User: The target is the protein phosphatase 5 catalytic subunit.

Target sequence: AKDYENAIKFYSQAIELNPSNAIYYGNRSLAYLRTECYGYALADATRAIELDKKYIKGYYRRAASNMALGKFRAALRDYETILSGSVGQGEGPGP

Starting nanobody: QVQLQESGGGLVQAGGSLRLSCAASGRTSSIFVVGWFRQAPGKEREFVAAIIWSDGTTNYADSVKGRFTISRDNAKNTVYLQMNSLKPEDTAVYYCAAVTDIYSPNPKHYWGQGTQVTVSS

This is the structural model for those sequences.
Amino acid sequence: AKDYENAIKFYSQAIELNPSNAIYYGNRSLAYLRTECYGYALADATRAIELDKKYIKGYYRRAASNMALGKFRAALRDYETILSGSVGQGEGPGP
Amino acid sequence: QVQLQESGGGLVQAGGSLRLSCAASGRTSSIFVVGWFRQAPGKEREFVAAIIWSDGTTNYADSVKGRFTISRDNAKNTVYLQMNSLKPEDTAVYYCAAVTDIYSPNPKHYWGQGTQVTVSS
Repeated sequence: AKDYENAIKFYSQAIELNPSNAIYYGNRSLAYLRTECYGYALADATRAIELDKKYIKGYYRRAASNMALGKFRAALRDYETILSGSVGQGEGPGP
Repeated sequence: QVQLQESGGGLVQAGGSLRLSCAASGRTSSIFVVGWFRQAPGKEREFVAAIIWSDGTTNYADSVKGRFTISRDNAKNTVYLQMNSLKPEDTAVYYCAAVTDIYSPNPKHYWGQGTQVTVSS
């Protein structure tokens, strides 16, 4: 918890210096997920995707946030995007 | 660290049925979503159906709604795709995919090797 509270502070400062870096928002979204601040996690994940539509972790963060908020069909739509291959690669033999 | 094995594909006449299985092994406690995708020769891979492991919420592509049913047996770490009223356009390799570790810094997804479904007219 303390580690993730410090991560929130760090990425908030990084965003002040460079507000267009999708990775900072994605990492803060994870820290918000791990501290159970799901609404903030959703907002940061959404911002990360807006900044970089190919940033696969942004879709993971938004889906996880929506899962935690009970918005399961919204989460499934993001997982569909991840798995369709439009934004990145998984592991395993598959296509 | 999750392995997926599809089975149940084959040749079937139009109007027939098949049930596909996707057996998961390895770190199966990390699985949150399992889905089915398919790819016909020369076409892009397309979504078929998905299920959330914990609560059973499902989603289906419009082209299969009412004909296909996804379900799970968590005790067997297996997801099923019941395919009814099959059409020649359902002919494809069907792939199982899983999404894992969604709350970790490095979430992952995994694919099976595919199983062929051929629907003759």

All structures and binding effects here are computed predictions, not laboratory measurements.

What happens with V99P and P107G in the binder's CDR3?

Reply: The pair is predicted to be severely damaging, so the starting nanobody remains the reference. P99 keeps valine's contacts with target Y60, Y79 and L83, but G107 only grazes the Y60 ring that proline rests against. Removing one proline and adding another may disturb the loop's shape.

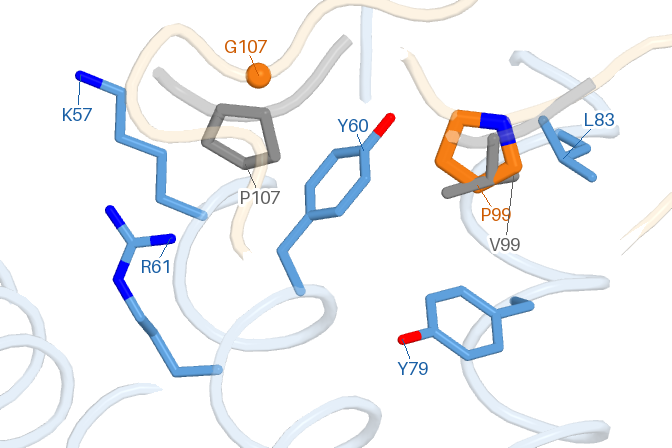
V99P and P107G, with old side chains in gray, new ones in orange, and target K57, Y60, R61, Y79 and L83 in blue. In every panel, a dashed line is a polar contact in that particular model; some don't hold up in repeat predictions, and the text doesn't count them.

User: What about I102V and H109K, also in CDR3?

Reply: These changes are predicted to be advantageous, and both enter the reference. V102 still meets target A64 and Y79, while binder F32 and Y103 take over its contact with target M67. K109 trades histidine's hydrogen bonds to target Y60, G90 and E91 for one to the I82 backbone. Neither change can be credited alone.

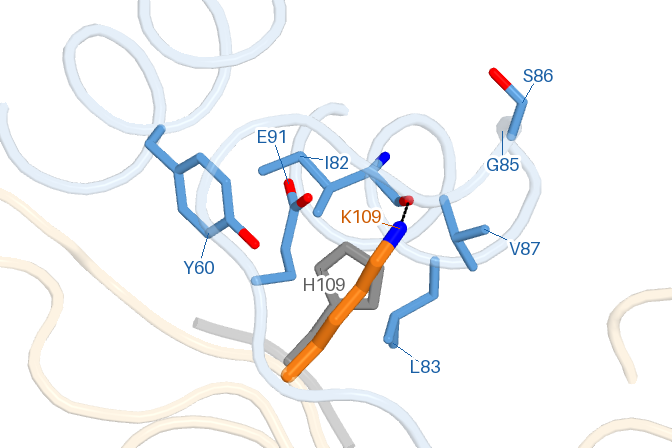
H109K beside target Y60, I82, L83 and E91.

User: And F32L in CDR1 with P107N?

Reply: The prediction is strongly damaging, and neither is kept. Binder residue 32 moves from target M67 to Y79, while N107 only brushes target Y60. Binder Y103 also loses target A64, suggesting that the disturbance spreads along CDR3.

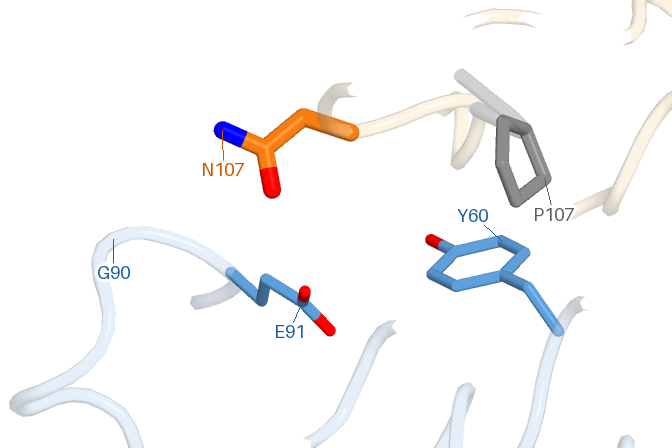
P107N near target Y60, G90 and E91, with the old binder overlaid on the new pose.

User: How do D55V in CDR2 and K108V in CDR3 fare?

Reply: Together they are predicted to be damaging, so the reference stands. Residue 55 lies against target F72 either way, and residue 108 stays marginal. The cost may lie elsewhere, as binder V102 loses its contact with target A64 and binder Y103 its hydrogen bond there.

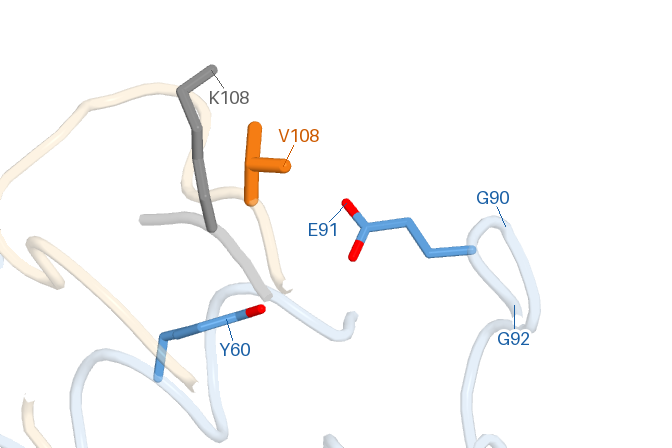
K108V near target Y60 and E91.

User: What if V33F in CDR1 accompanies K109H?

Reply: This variant is predicted to be damaging and is dropped. The larger F33 reaches target L76 and L83 as well as Y79, and H109 recovers its earlier hydrogen bonds. However, binder I52 loses target F72 and L76, so the gains may come at CDR2's expense.

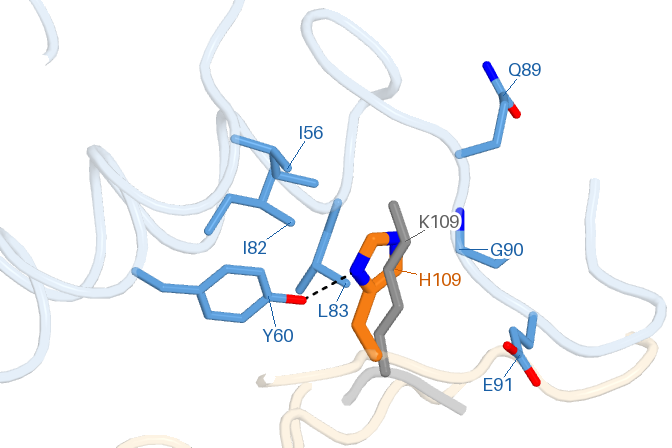
K109H among target Y60, I82, L83, G90 and E91.

User: What do S29F and F32D do in CDR1?

Reply: They are predicted to be advantageous and carry forward. Residue 29 has no lasting target contact in either form, while D32 leaves target M67 for Y79, whose hydroxyl may suit a polar neighbor. Binder Y103 gains a hydrogen bond to the target A68 backbone, and binder K109 settles against target I82, so the benefit could be indirect.

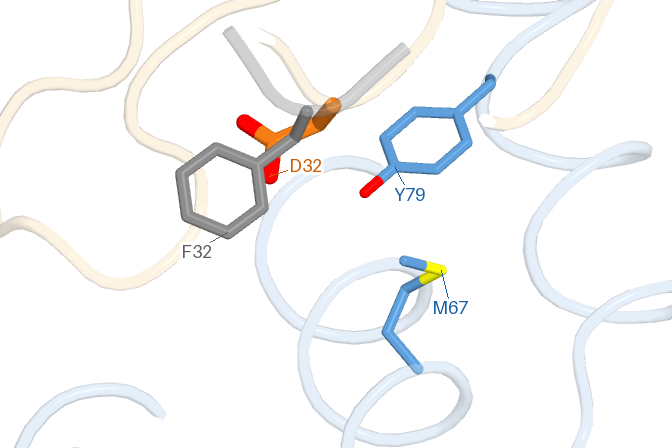
F32D beside target M67 and Y79.

User: How about N59W in CDR2 with S104G in CDR3?

Reply: A damaging effect is predicted, leaving the reference unchanged. W59 retains a hydrogen bond to target E80 and adds contact with R73 and L76. G104 bonds through its backbone to target R61, which serine only skims. Binder D32 loses target Y79, but the contacts do not clearly explain the result.

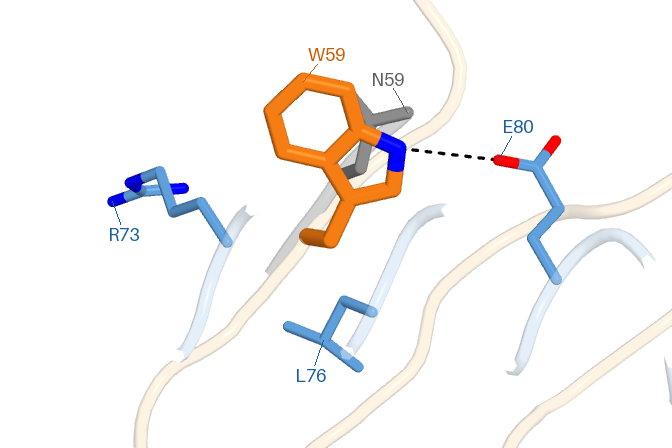
N59W beside target R73, L76 and E80.

User: And Y103F with P107L, both in CDR3?

Reply: This combination is predicted to be severely damaging and is discarded. F103 still touches target A64 and A68 but, lacking the hydroxyl, loses the hydrogen bond to A68. L107 maintains contact with target Y60, so any cost there may involve proline's backbone constraint.

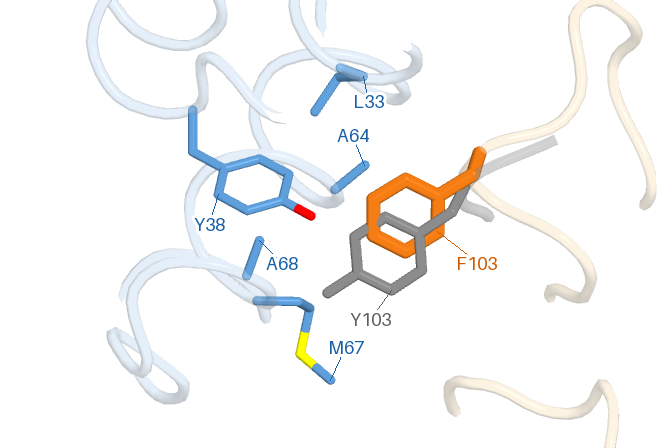
Y103F among target L33, A64, M67 and A68.

User: What about Y103L and P107K at the same positions?

Reply: These are also predicted to be severely damaging, and neither stays. L103 keeps its backbone bond to target R34 but exchanges A64 and A68 for L33. K107 still meets target Y60, while binder P105 loses its backbone bond to target R61, again suggesting an altered loop.

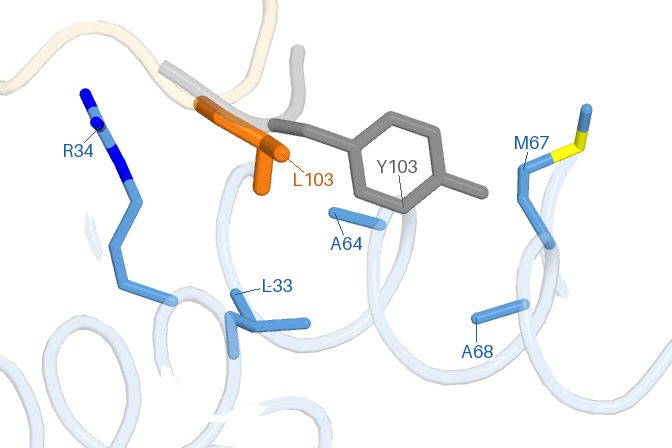
Y103L among target L33, R34, A64 and A68.

User: What follows from T58D in CDR2 and V99Y in CDR3?

Reply: The predicted effect is heavily damaging, so the reference holds. D58 loses threonine's backbone hydrogen bond to target R73. Y99 stays on target Y79 and L83 and bonds to the Y79 backbone, but leaves Y60. Its ring may be too bulky for valine's place, though either change could be responsible.

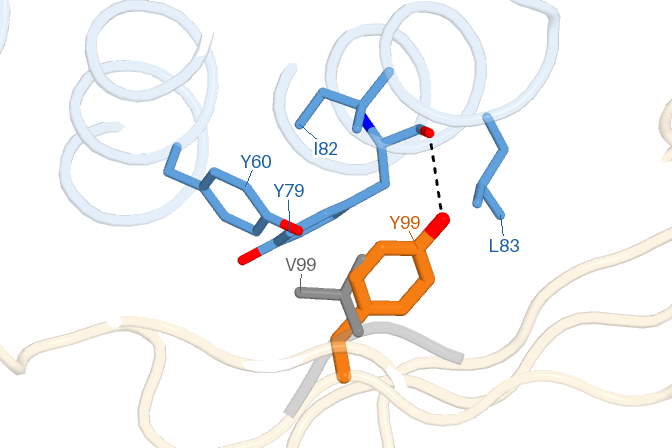
V99Y among target Y60, Y79, I82 and L83.

User: How does the binder respond to V33A and D55G?

Reply: The pair is predicted to be tolerated, with no real difference, and is not adopted. A33 keeps target Y79 but no longer reaches L83, and G55 lets go of F72. New contacts from binder I52 to target Y79 and binder V99 to target I82 may compensate.

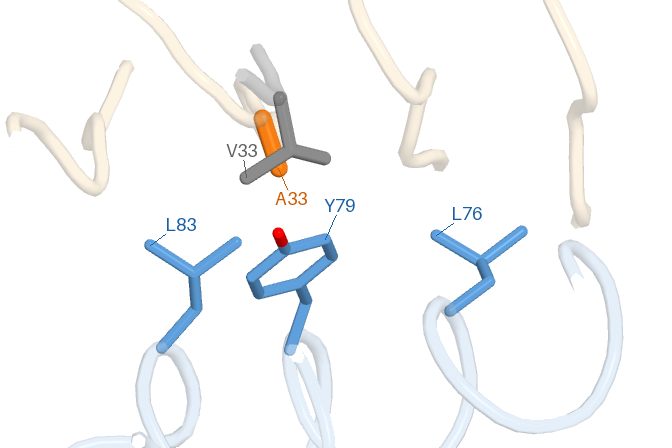
V33A near target L76, Y79 and L83.

User: And T57G in CDR2 with A98N in CDR3?

Reply: That variant is predicted to be damaging and is set aside. Both original residues touch the target only lightly, T57 around target R73 and A98 at target L83. G57 merely skims target L76, N98 has no lasting contact, and the binder shifts position. These residues may help support the loops.

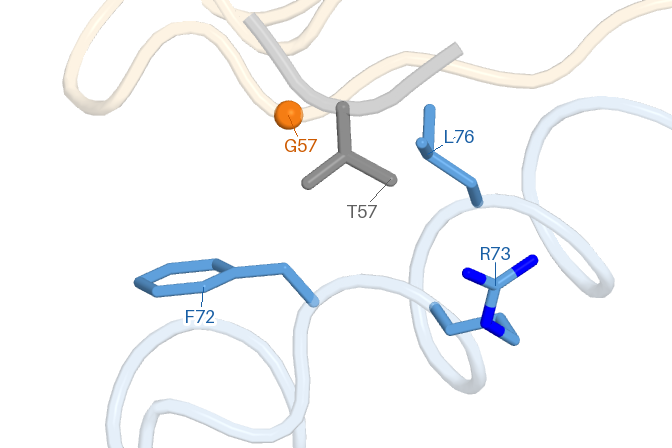
T57G near target F72, R73 and L76.

User: What about D55V paired with T100V in CDR3?

Reply: This pairing is predicted to be advantageous and becomes the reference. V55 sits on target F72 as aspartate does, and residue 100 makes no stable contact before or after. A nonpolar side chain plausibly suits that ring, but D55V with K108V is predicted to be damaging, so the accompanying change or the background probably matters.

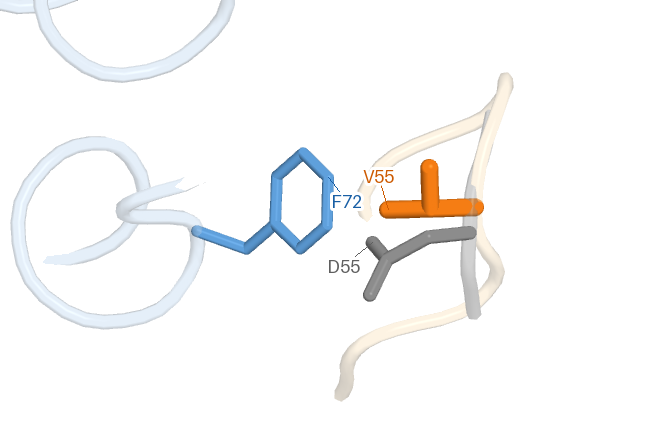
D55V beside target F72.

User: How do N59A and K109F compare with that?

Reply: They are predicted to be damaging, and both are left behind. A59 touches target L76 but cannot reproduce asparagine's hydrogen bond to E80. F109 keeps target I82 and L83 and adds Q89 and G90, yet loses lysine's bond to the I82 backbone. Extra nonpolar contact apparently does not repay the polar losses.

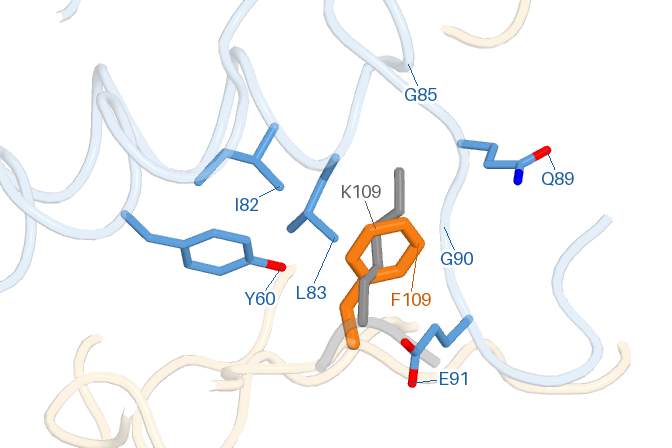
K109F among target I82, L83, Q89 and G90.

User: What comes of D32E and A98V?

Reply: They are predicted to be tolerated, about level with the reference, which stays. The longer E32 adds a hydrogen bond to target Y79, while V98, like alanine, only brushes target L83. Binder V33 loses target L83 and binder I52 loses target Y79, perhaps offsetting the new bond.

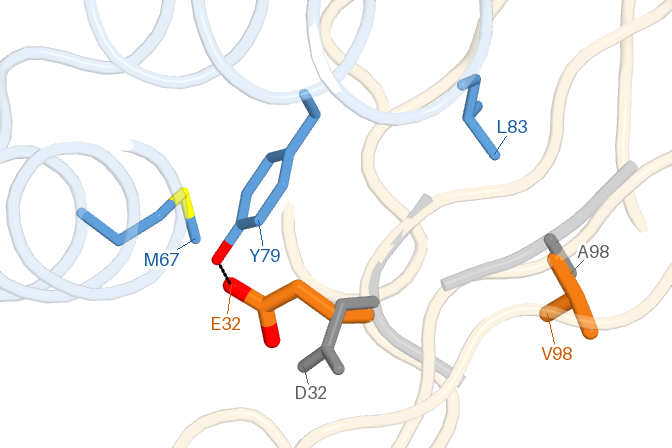
D32E and A98V near target M67, Y79 and L83.

User: And V33A with Y103G?

Reply: The prediction is that these are tolerated without gain, so neither is kept. A33 again gives up target L83. G103 loses contact with target A64 but preserves the backbone bond to R34. The ring thus looks dispensable here, which points toward the P107 changes as the likelier problem in the earlier Y103 variants.

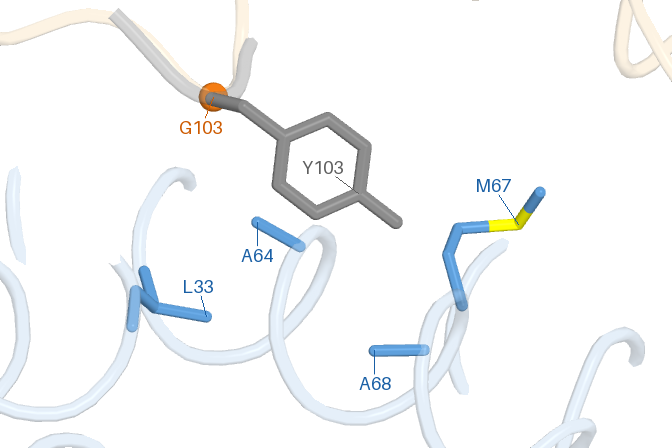
Y103G near target L33, A64, M67 and A68.

User: What about V55L with N106W in CDR3?

Reply: A strongly damaging result is predicted, and the reference is retained. L55 still lies on target F72, whereas W106 loses asparagine's faint contact with target K57. Binder V33 and K109 both come away from target L83. Accommodating tryptophan may distort CDR3, though its effect is not isolated.

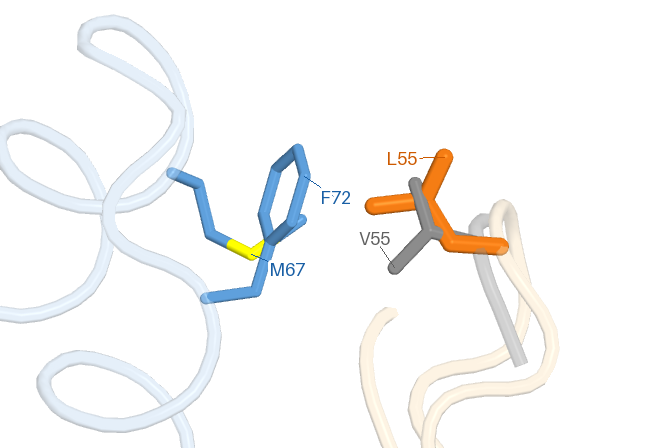
V55L beside target M67 and F72.

User: And V55I with A98I?

Reply: These changes are predicted to be severely damaging and are not taken up. I55 keeps target F72, and I98 remains barely in reach of target L83. Binder D32 and I52 lose target Y79, and binder V33 loses target L83, so added bulk may unsettle the neighboring loops.

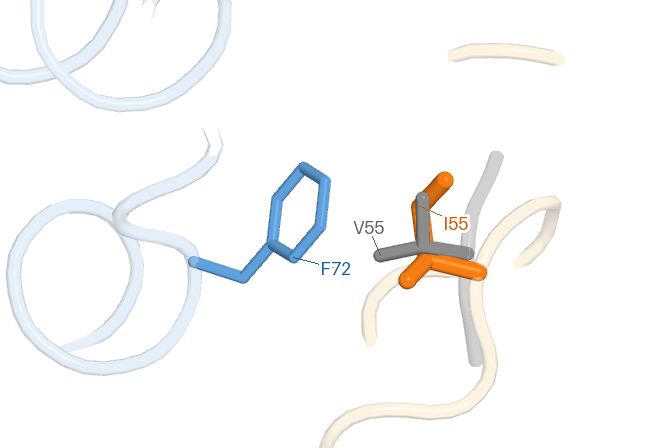
V55I beside target F72.

User: Which design is best overall, and what does this target want from a binder?

Reply: The best carries S29F, F32D, D55V, T100V, I102V and H109K. It is predicted to be far better than the start, with a confidently modelled interface.

Final sequence: QVQLQESGGGLVQAGGSLRLSCAASGRTFSIDVVGWFRQAPGKEREFVAAIIWSVGTTNYADSVKGRFTISRDNAKNTVYLQMNSLKPEDTAVYYCAAVVDVYSPNPKKYWGQGTQVTVSS

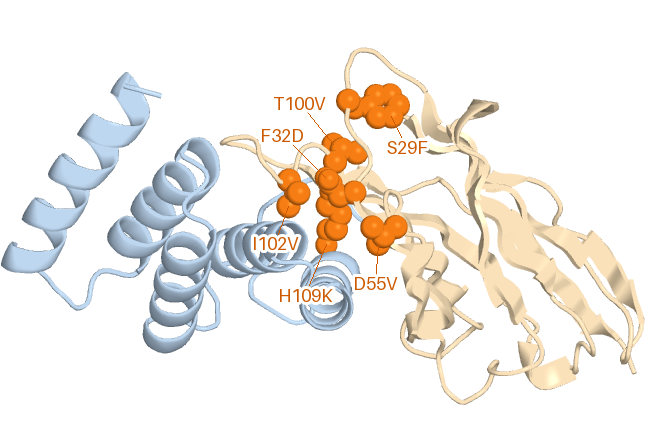
The final complex, with the target pale blue, the binder pale orange, and side chains that differ from the start as orange spheres.

The predictions favor compact nonpolar side chains over the target's helical surface around Y60, Y79 and L83, supplied by binder V33, V99 and V102, with framework F37 also on L83. Binder I52 and V55 cover target F72, although glycine at 55 is tolerated alongside alanine at 33.

Around this patch they favor hydrogen bonding: binder N59 to target E80, binder K109 to the target I82 backbone, and the binder backbone at 58 and 103 to 105 to target R73, R34 and R61. Either acidic residue fits binder position 32, beside target Y79.

Because changes come in pairs, single-position preferences remain inferences. The most consistent is to keep binder P107 against target Y60, since every variant replacing it is predicted to be severely damaging. The predictions also disfavor variants with aromatic residues at binder 33, 59, 99 or 106, or with leucine or isoleucine at 55, even when they add contacts.